# An antibody Fv against a MoaD/ThiS family protein

The Fv covers a largely hydrophobic patch of β-strands, an adjoining lysine-bearing loop and the glycine-tipped C-terminal tail of its target, a MoaD/ThiS family protein from Chitinophagaceae. Nothing here is measured; every structure and every effect on binding is a prediction.

Target sequence: MITVLFFGKLAEIAGAKAELQAVASTDELLEQLRLQYPALAAEKYIVAVDKKTITGNTSLTDHCTVALLPPFSGG

Starting Fv: VH: QVQLVQSGAEVKKPGASVKVSCKASGYTFTDYYMHWVRQAPGQGLEWMGYIKPEDGVTKYNEKFKGKATMTSDTSASTAYMELSSLRSDDTAVYYCARGGEGGYGALDYWGQGTTVTVSS VL: DIVMTQSPSTLSASVGDRVTITCKASQSVAWLLAWYQQKPGKAPKLLISNADDLQSGVPSRFSGSGSGTEFTLTISSLQPDDFATYFCQQYGSETETFGQGTKLEIK

Predicted starting complex, target first:
Amino acid sequence: MITVLFFGKLAEIAGAKAELQAVASTDELLEQLRLQYPALAAEKYIVAVDKKTITGNTSLTDHCTVALLPPFSGG
Amino acid sequence: QVQLVQSGAEVKKPGASVKVSCKASGYTFTDYYMHWVRQAPGQGLEWMGYIKPEDGVTKYNEKFKGKATMTSDTSASTAYMELSSLRSDDTAVYYCARGGEGGYGALDYWGQGTTVTVSS
Amino acid sequence: DIVMTQSPSTLSASVGDRVTITCKASQSVAWLLAWYQQKPGKAPKLLISNADDLQSGVPSRFSGSGSGTEFTLTISSLQPDDFATYFCQQYGSETETFGQGTKLEIK
Repeated sequence: MITVLFFGKLAEIAGAKAELQAVASTDELLEQLRLQYPALAAEKYIVAVDKKTITGNTSLTDHCTVALLPPFSGG
Repeated sequence: QVQLVQSGAEVKKPGASVKVSCKASGYTFTDYYMHWVRQAPGQGLEWMGYIKPEDGVTKYNEKFKGKATMTSDTSASTAYMELSSLRSDDTAVYYCARGGEGGYGALDYWGQGTTVTVSS
Repeated sequence: DIVMTQSPSTLSASVGDRVTITCKASQSVAWLLAWYQQKPGKAPKLLISNADDLQSGVPSRFSGSGSGTEFTLTISSLQPDDFATYFCQQYGSETETFGQGTKLEIK
């Protein structure tokens, strides 16, 4: 199981938290999330794995925590 | 060797403006958000807002919209905060503090503070 | 805005005591919480980031715990250098907020 946390407007789409079966990478996880929550496809987000921000496709371990955070937009 | 050095103390009359500077060194200035934090005498810390030096995008605490203006000069690695239409309740210490690289980070380095005193 | 409430507002303690300061968020900030120490006339100093990550150079008697809405700063054996004001701060949203502070005084 992988825990996914959603922040800000992303939580309005998907709720605060989701549990998913373990997948090997963040690209696979994001694909599954877009299938479950289609509105995420229109959103920008920062991805963190176990409190660490990532910039590319990253290997995942079972029981890790992945967070999707909206980028700062100002205003 | 990250260091934030602020301009010196200011004494102003009501209605004046003041511009506080915060010169950064020891890191890539455009990679990190810069925050401003106010502390009135004997009071706690109030978050005023941030600027992203790379593109000049700002976010203000609603309390300080119209009061504070945050800018930066990337060629000088310096952030600025201007306070307009000063009143006696603007008397405080004003800090700059470095925020997270992507935004989501603690304020890990702080300037020494700039005391602004507004008195008639 | 996310409201951060610290307790107690003032704490009197003796050298060697174990002290605990709490911070409650009005909504979840996950791990995105920091603790700062401030001494009179000085800028705040970051002690703990991400709820429980001790900053380099901070003594190991300081520790943080909690997640979501409730967080705790603990000093396991109070030293003279620890008498100061402590603030929590959330950065789980673009609009950041501080707790009101806890003044730790010598008894």

Numbering is sequential along each chain. Binder residues carry VH or VL, and residues without a chain label belong to the target. Each mutant is made from, and compared with, the best design so far, called the parent.

In the starting model, VH Tyr33, VH Tyr50 and VH Tyr104 gather around Phe72, while VH CDR2 and VL Glu94 hydrogen-bond to the tail's backbone. VL CDR1 covers the strands, and VL CDR2 meets Lys51.

## The tail and the strand face

VH Tyr33→Phe with VH Lys59→Arg, applied to the starting Fv, yields a far looser predicted binder. In the parent, the CDR1 tyrosine rests against Phe72 and the CDR2 lysine lies along Gly74 and Gly75. The mutant has no reliable pose, so the lost hydroxyl and the bulkier cation cannot be weighed separately.

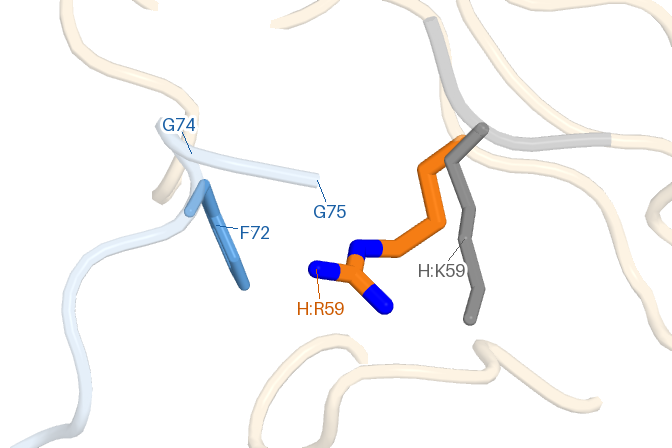
VH Lys59→Arg, with the old side chain in gray, the new one in orange and target residues Phe72, Gly74 and Gly75 in blue. The close-ups each come from a single predicted structure, whose polar contacts are dashed; only those that persist from model to model count as bonds in the text.

In the models, VH Tyr33→Ala appears to compromise binding severely. Alanine removes the ring that meets Phe72, and no dependable complex emerges. The aromatic enclosure probably needs this wall.

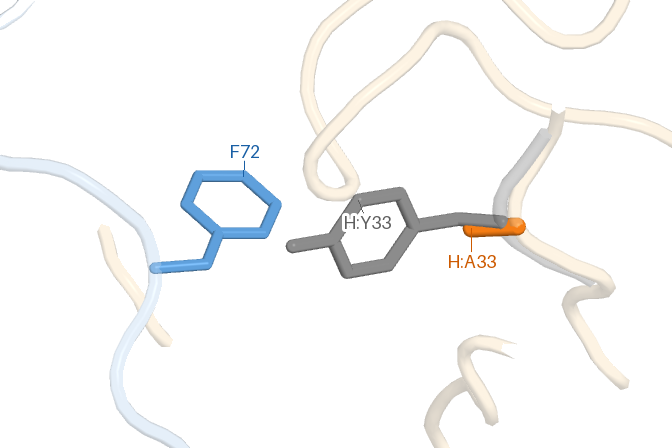
VH Tyr33→Ala beside Phe72, with the mutant laid onto the parent's pose.

As for VL Gly92→Val, the Fv is predicted to bind about as well as before. This CDR3 glycine only grazes Phe7. Valine makes fuller contact, but VL Leu32 loses its own contact with that ring, suggesting an even hydrophobic trade. The parent keeps glycine.

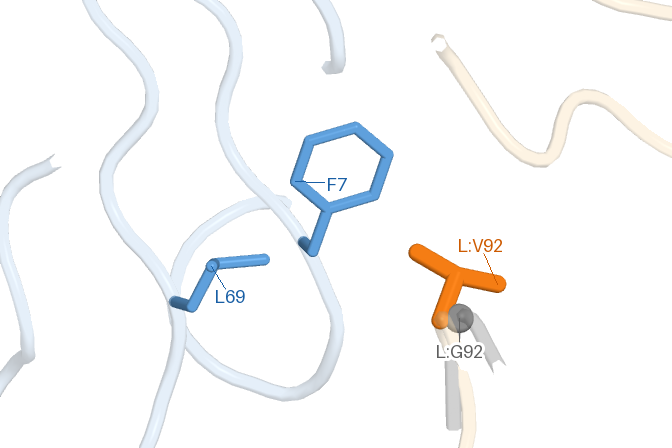
VL Gly92→Val near Phe7 and Leu69.

In predicted binding, the VH Lys59→His mutant is impaired. The shorter histidine leaves Gly74 and Gly75 and merely brushes Ser73. VH Val57 picks up Gly74, but VH Tyr50 and framework residue VH Lys65 lose their hydrogen bonds to the tail, and VL Leu32 leaves Phe7. Lysine's long, flexible side chain may help keep the tail aligned.

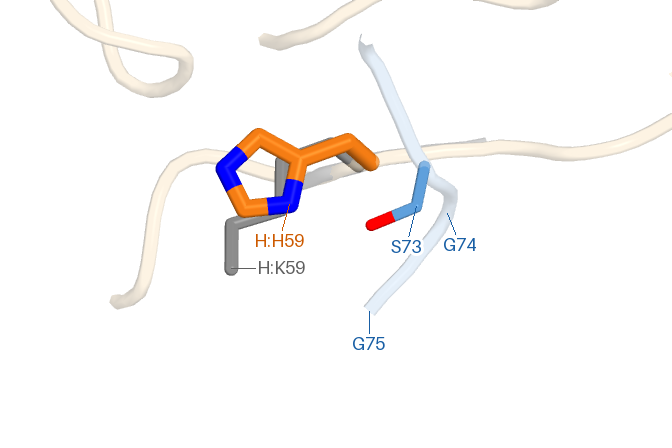
VH Lys59→His beside Ser73, Gly74 and Gly75.

Following VL Trp31→Phe and VL Asp53→Thr, the modelled complex shows impaired binding. The CDR1 tryptophan spans Leu5, Ala48, Lys51 and Ala67, whereas phenylalanine meets Phe7, Leu69 and Pro70 in a different pose. In CDR2, threonine gives up the aspartate's salt bridge to Lys51. From this pair alone, either the smaller ring or the missing charge could be responsible.

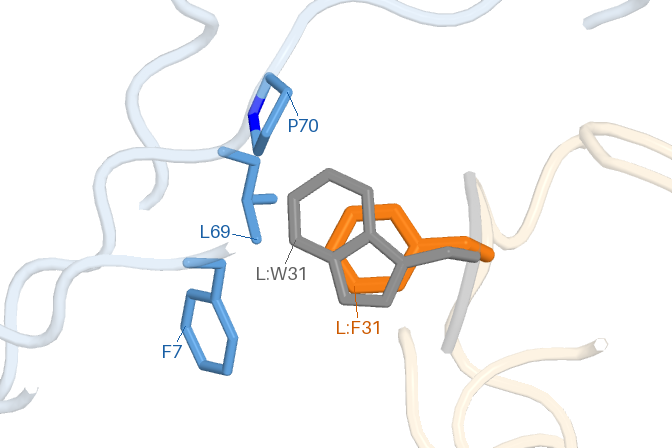
VL Trp31→Phe near Phe7, Leu69 and Pro70, with the parent laid onto the new pose.

## The CDR3 loops around Ile46 and Phe72

VH Gly102→His yields a tighter predicted binder and becomes the parent. Glycine scarcely reaches Ile46, while the imidazole settles against both Ile46 and Thr53. Covering this surface plausibly outweighs the loss of contact between VH Lys59 and Gly75.

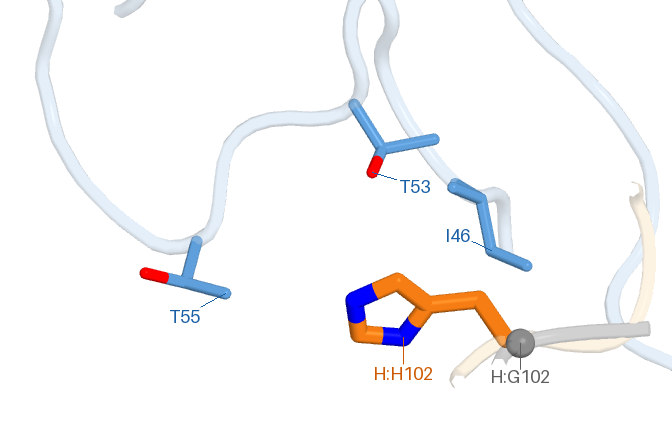
VH Gly102→His beside Ile46, Thr53 and Thr55.

By computation, VH Tyr104→Arg appears to weaken binding drastically. The tyrosine lies among Ile46, Leu69, Pro70 and Phe72 and hydrogen-bonds to the Pro70 backbone. The mutant cannot be placed with confidence, probably because a flexible cation is a poor substitute for a ring in this nonpolar site.

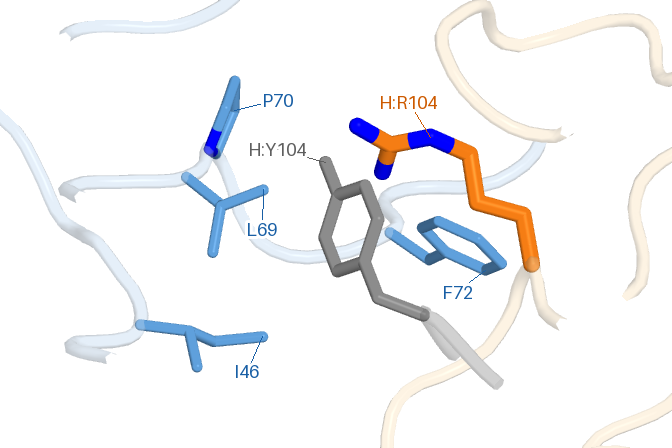
VH Tyr104→Arg among Ile46, Leu69, Pro70 and Phe72, with the mutant laid onto the parent's pose.

With VH Gly105→Glu and VL Glu96→Gln, the Fv ends up binding better in the prediction, and both mutations carry forward. The new glutamate lightly touches Thr53, where glycine has no lasting contact. VL residue 96 skims Phe72 both before and after. Removing a charge near that ring may help, but such faint contacts neither explain the gain nor assign it to one mutation.

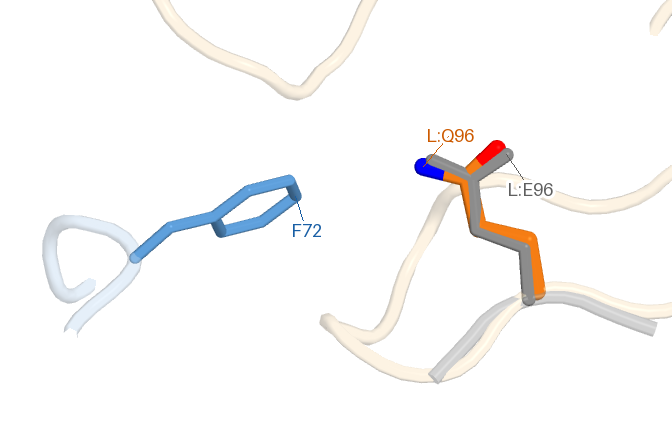
VL Glu96→Gln near Phe72.

Predicted binding of the mutant combining VH Gly103→Arg and VL Asp52→Glu is heavily impaired. In the parent, the glycine sits at the edge of Phe72 and the aspartate pairs with Lys51. No trustworthy pose remains. Arginine might crowd the tail, or the longer acid might misplace the salt bridge.

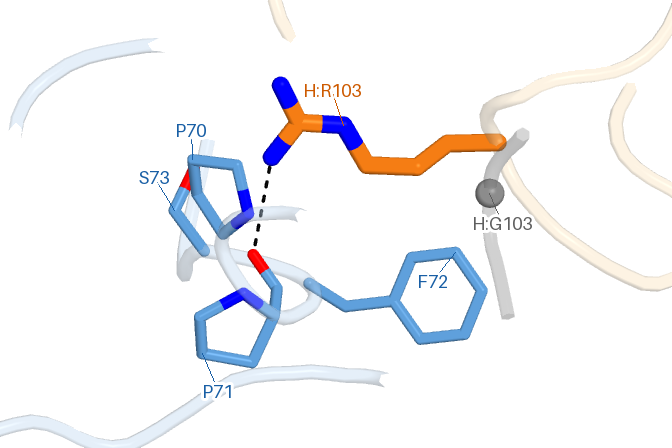
VH Gly103→Arg beside Pro70, Pro71, Phe72 and Ser73.

After VL Gln96→Leu, the complex shows essentially unchanged computed binding. Glutamine's marginal contact with Phe72 disappears, and leucine finds no steady partner. Added hydrophobicity seems to offer little here, and glutamine stays.

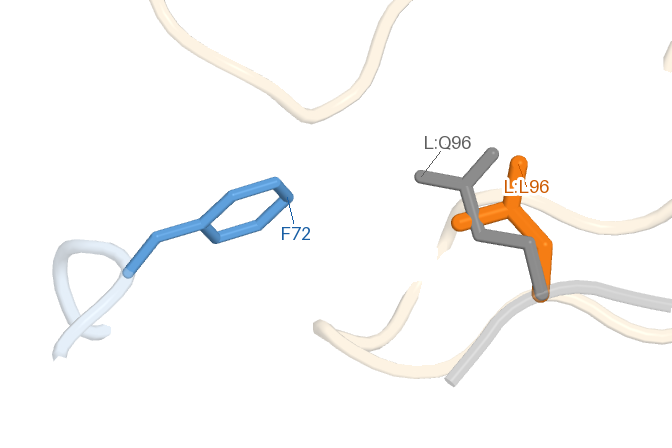
VL Gln96→Leu near Phe72.

## The tail backbone and the Lys51 loop

VH Lys59→Ile, applied to this parent, yields a looser binder in the model. Isoleucine contacts Ser73 instead of Gly74, and the backbone hydrogen bond from VH Thr58 to Gly75 disappears, as does the packing of VL Leu32 against Phe7 and VL Asn50 against Lys51. Further contacts with Ser73 and a salt bridge from VL Asp53 to Lys52 do not compensate. As with histidine, the tail seems to slip out of register.

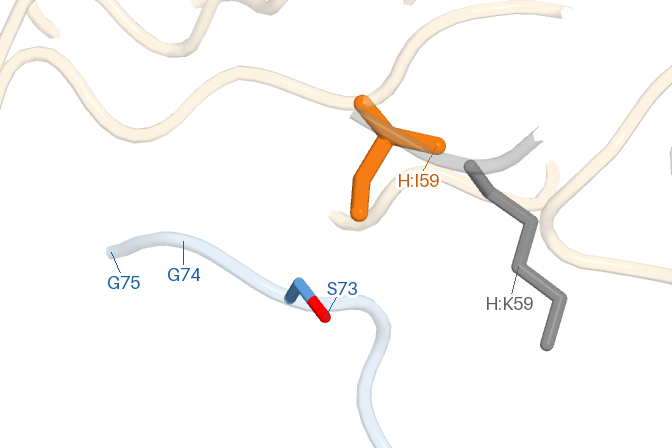
VH Lys59→Ile beside Ser73, Gly74 and Gly75.

According to the prediction, VH Tyr104→Leu with VL Trp31→Phe appears to compromise binding greatly. Leucine cannot reproduce the tyrosine's hydrogen bond to Pro70, and phenylalanine offers less surface than the indole lying against Lys51 and Ala67. Both changes could matter, and there is no credible pose to inspect.

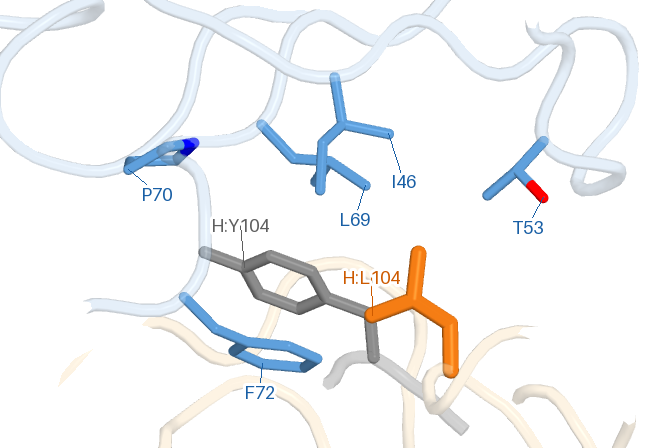
VH Tyr104→Leu among Ile46, Thr53, Leu69, Pro70 and Phe72.

As for VL Glu94→Asp, the Fv is expected to bind worse. This CDR3 residue keeps its charge and its contact with Phe72 but loses the hydrogen bonds to the Ser73 and Gly74 backbone. Aspartate is a methylene shorter, so reach appears to matter.

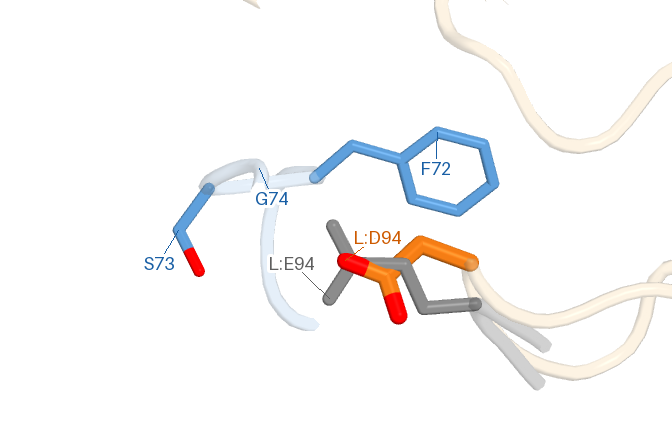
VL Glu94→Asp beside Phe72, Ser73 and Gly74.

In modelled binding, the VL Asp53→Thr mutant is about unchanged, and the parent stands. The salt bridge to Lys51 goes, along with the packing of VL Asn50 against that lysine, but VL Asp52 still supplies a countercharge. This points to VL Trp31→Phe as the likelier cause of the earlier decline when the two were paired, although the parent has since changed.

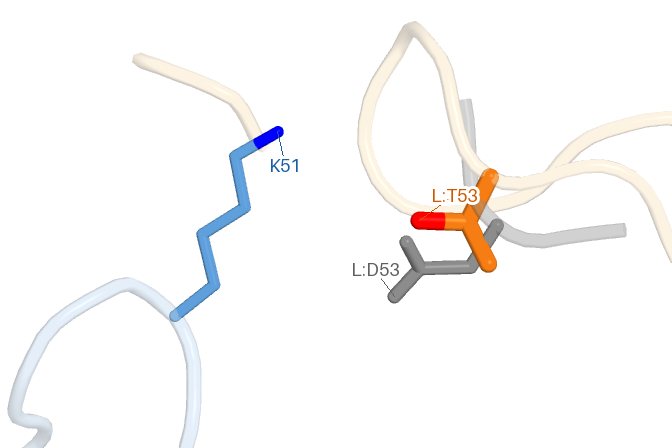
VL Asp53→Thr near Lys51.

Following VH His102→Ser and VL Glu94→Leu, the complex shows sharply impaired predicted binding. Serine only grazes Ile46, Thr53 and Phe72, where histidine presses against Thr53. Leucine still meets Phe72, but its side chain cannot hydrogen-bond to the tail. VH Thr58 and VH Lys59 also release the terminal glycines, although VH Tyr50 gains a bond to the Phe72 backbone. Both mutations plausibly contribute.

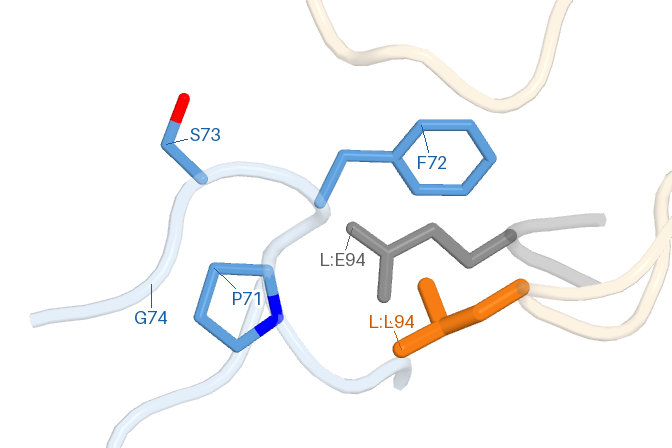
VL Glu94→Leu beside Pro71, Phe72, Ser73 and Gly74.

## The strand face around Phe7

VL Gly92→Glu yields a tighter computed binder and joins the parent. Like glycine, glutamate hardly touches Phe7, so its own contacts do not explain the result. Elsewhere, VH His102 gains a hydrogen bond to Thr55, VH Glu105 bonds to Thr53, and VL Trp31 reaches Phe7. Meanwhile VL Leu32 leaves Phe7, and Lys51 loses its packing with VL Asn50 and its salt bridge to VL Asp53. The benefit may come from a small resettling of the interface.

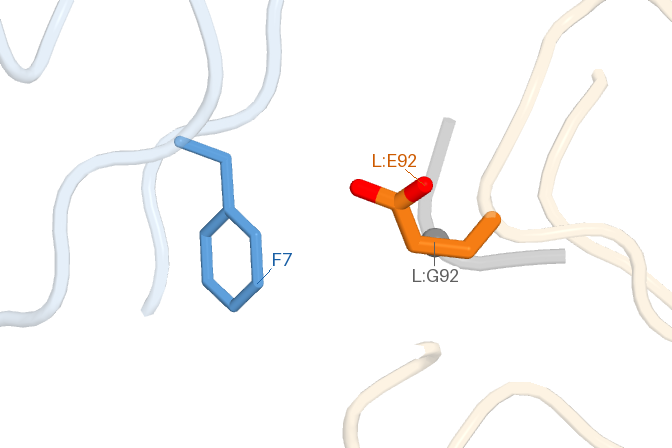
VL Gly92→Glu near Phe7.

In the models, VH Tyr104→Ile with VL Glu92→Trp appears to damage binding severely. Isoleucine lacks the ring and hydroxyl that engage the site around Pro70, while tryptophan adds bulk where glutamate only skirts Phe7. No reliable pose results. The effects cannot be separated, though the outcome matches the other replacements of VH Tyr104.

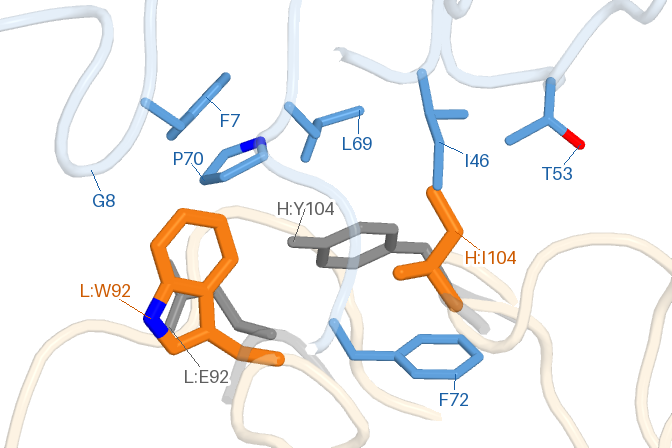
VH Tyr104→Ile and VL Glu92→Trp with Phe7, Ile46, Leu69, Pro70 and Phe72.

With VL Trp31→Glu and VL Asp52→Gln, the Fv ends up binding far worse in the prediction. The parent's tryptophan covers Leu5, Phe7, Lys51 and Ala67 and hydrogen-bonds to the Lys51 backbone, while the aspartate pairs with that lysine's charge. In the mutant's altered pose, glutamate bonds to the Ala16 backbone and glutamine has no stable partner. Losing both hydrophobic cover and the salt bridge probably unseats VL.

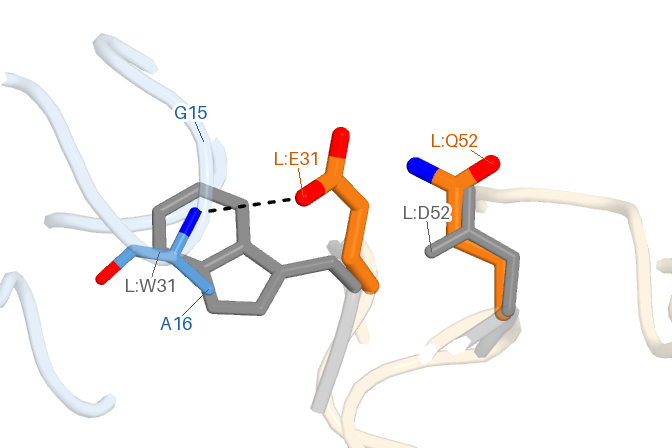
VL Trp31→Glu and VL Asp52→Gln with Gly15 and Ala16, the parent laid onto the new pose.

## The whole interface

The best design carries VH Gly102→His, VH Gly105→Glu, VL Gly92→Glu and VL Glu96→Gln. It is predicted to bind far better than the starting Fv, with a confidently modelled interface.

Final Fv: VH: QVQLVQSGAEVKKPGASVKVSCKASGYTFTDYYMHWVRQAPGQGLEWMGYIKPEDGVTKYNEKFKGKATMTSDTSASTAYMELSSLRSDDTAVYYCARGGEHGYEALDYWGQGTTVTVSS VL: DIVMTQSPSTLSASVGDRVTITCKASQSVAWLLAWYQQKPGKAPKLLISNADDLQSGVPSRFSGSGSGTEFTLTISSLQPDDFATYFCQQYESETQTFGQGTKLEIK

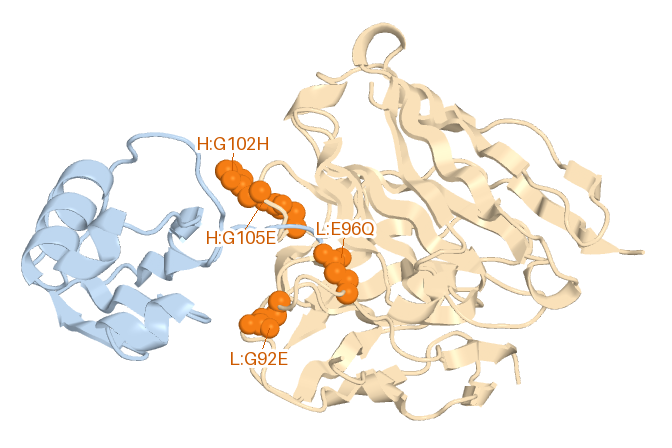
The final complex, with the target in pale blue, the binder in pale orange and the side chains that differ from the start as orange spheres.

The predictions favor large aromatics on this target's hydrophobic surface: VH Tyr104 between the strands and Pro70, VH Tyr33 against Phe72, and VL Trp31 across Leu5, Phe7 and Ala67. Along the tail, they favor the long polar side chains of VL Glu94 and VH Lys59, alongside hydrogen bonds from VH Tyr50, VH Thr58 and VH Lys65, positions not varied here. At Lys51, VL Asp52 supplies the lasting salt bridge, while VL Asp53 looks dispensable.

Around this core, the models prefer histidine at VH 102, reaching Ile46, Thr53 and Thr55, glutamate at VL 92, and VH Glu105 together with VL Gln96. Valine at VL 92 and leucine at VL 96 bring no predicted gain. The changes to avoid are shrinking the core aromatics, replacing them with charged residues, and shortening the side chains that hold the tail.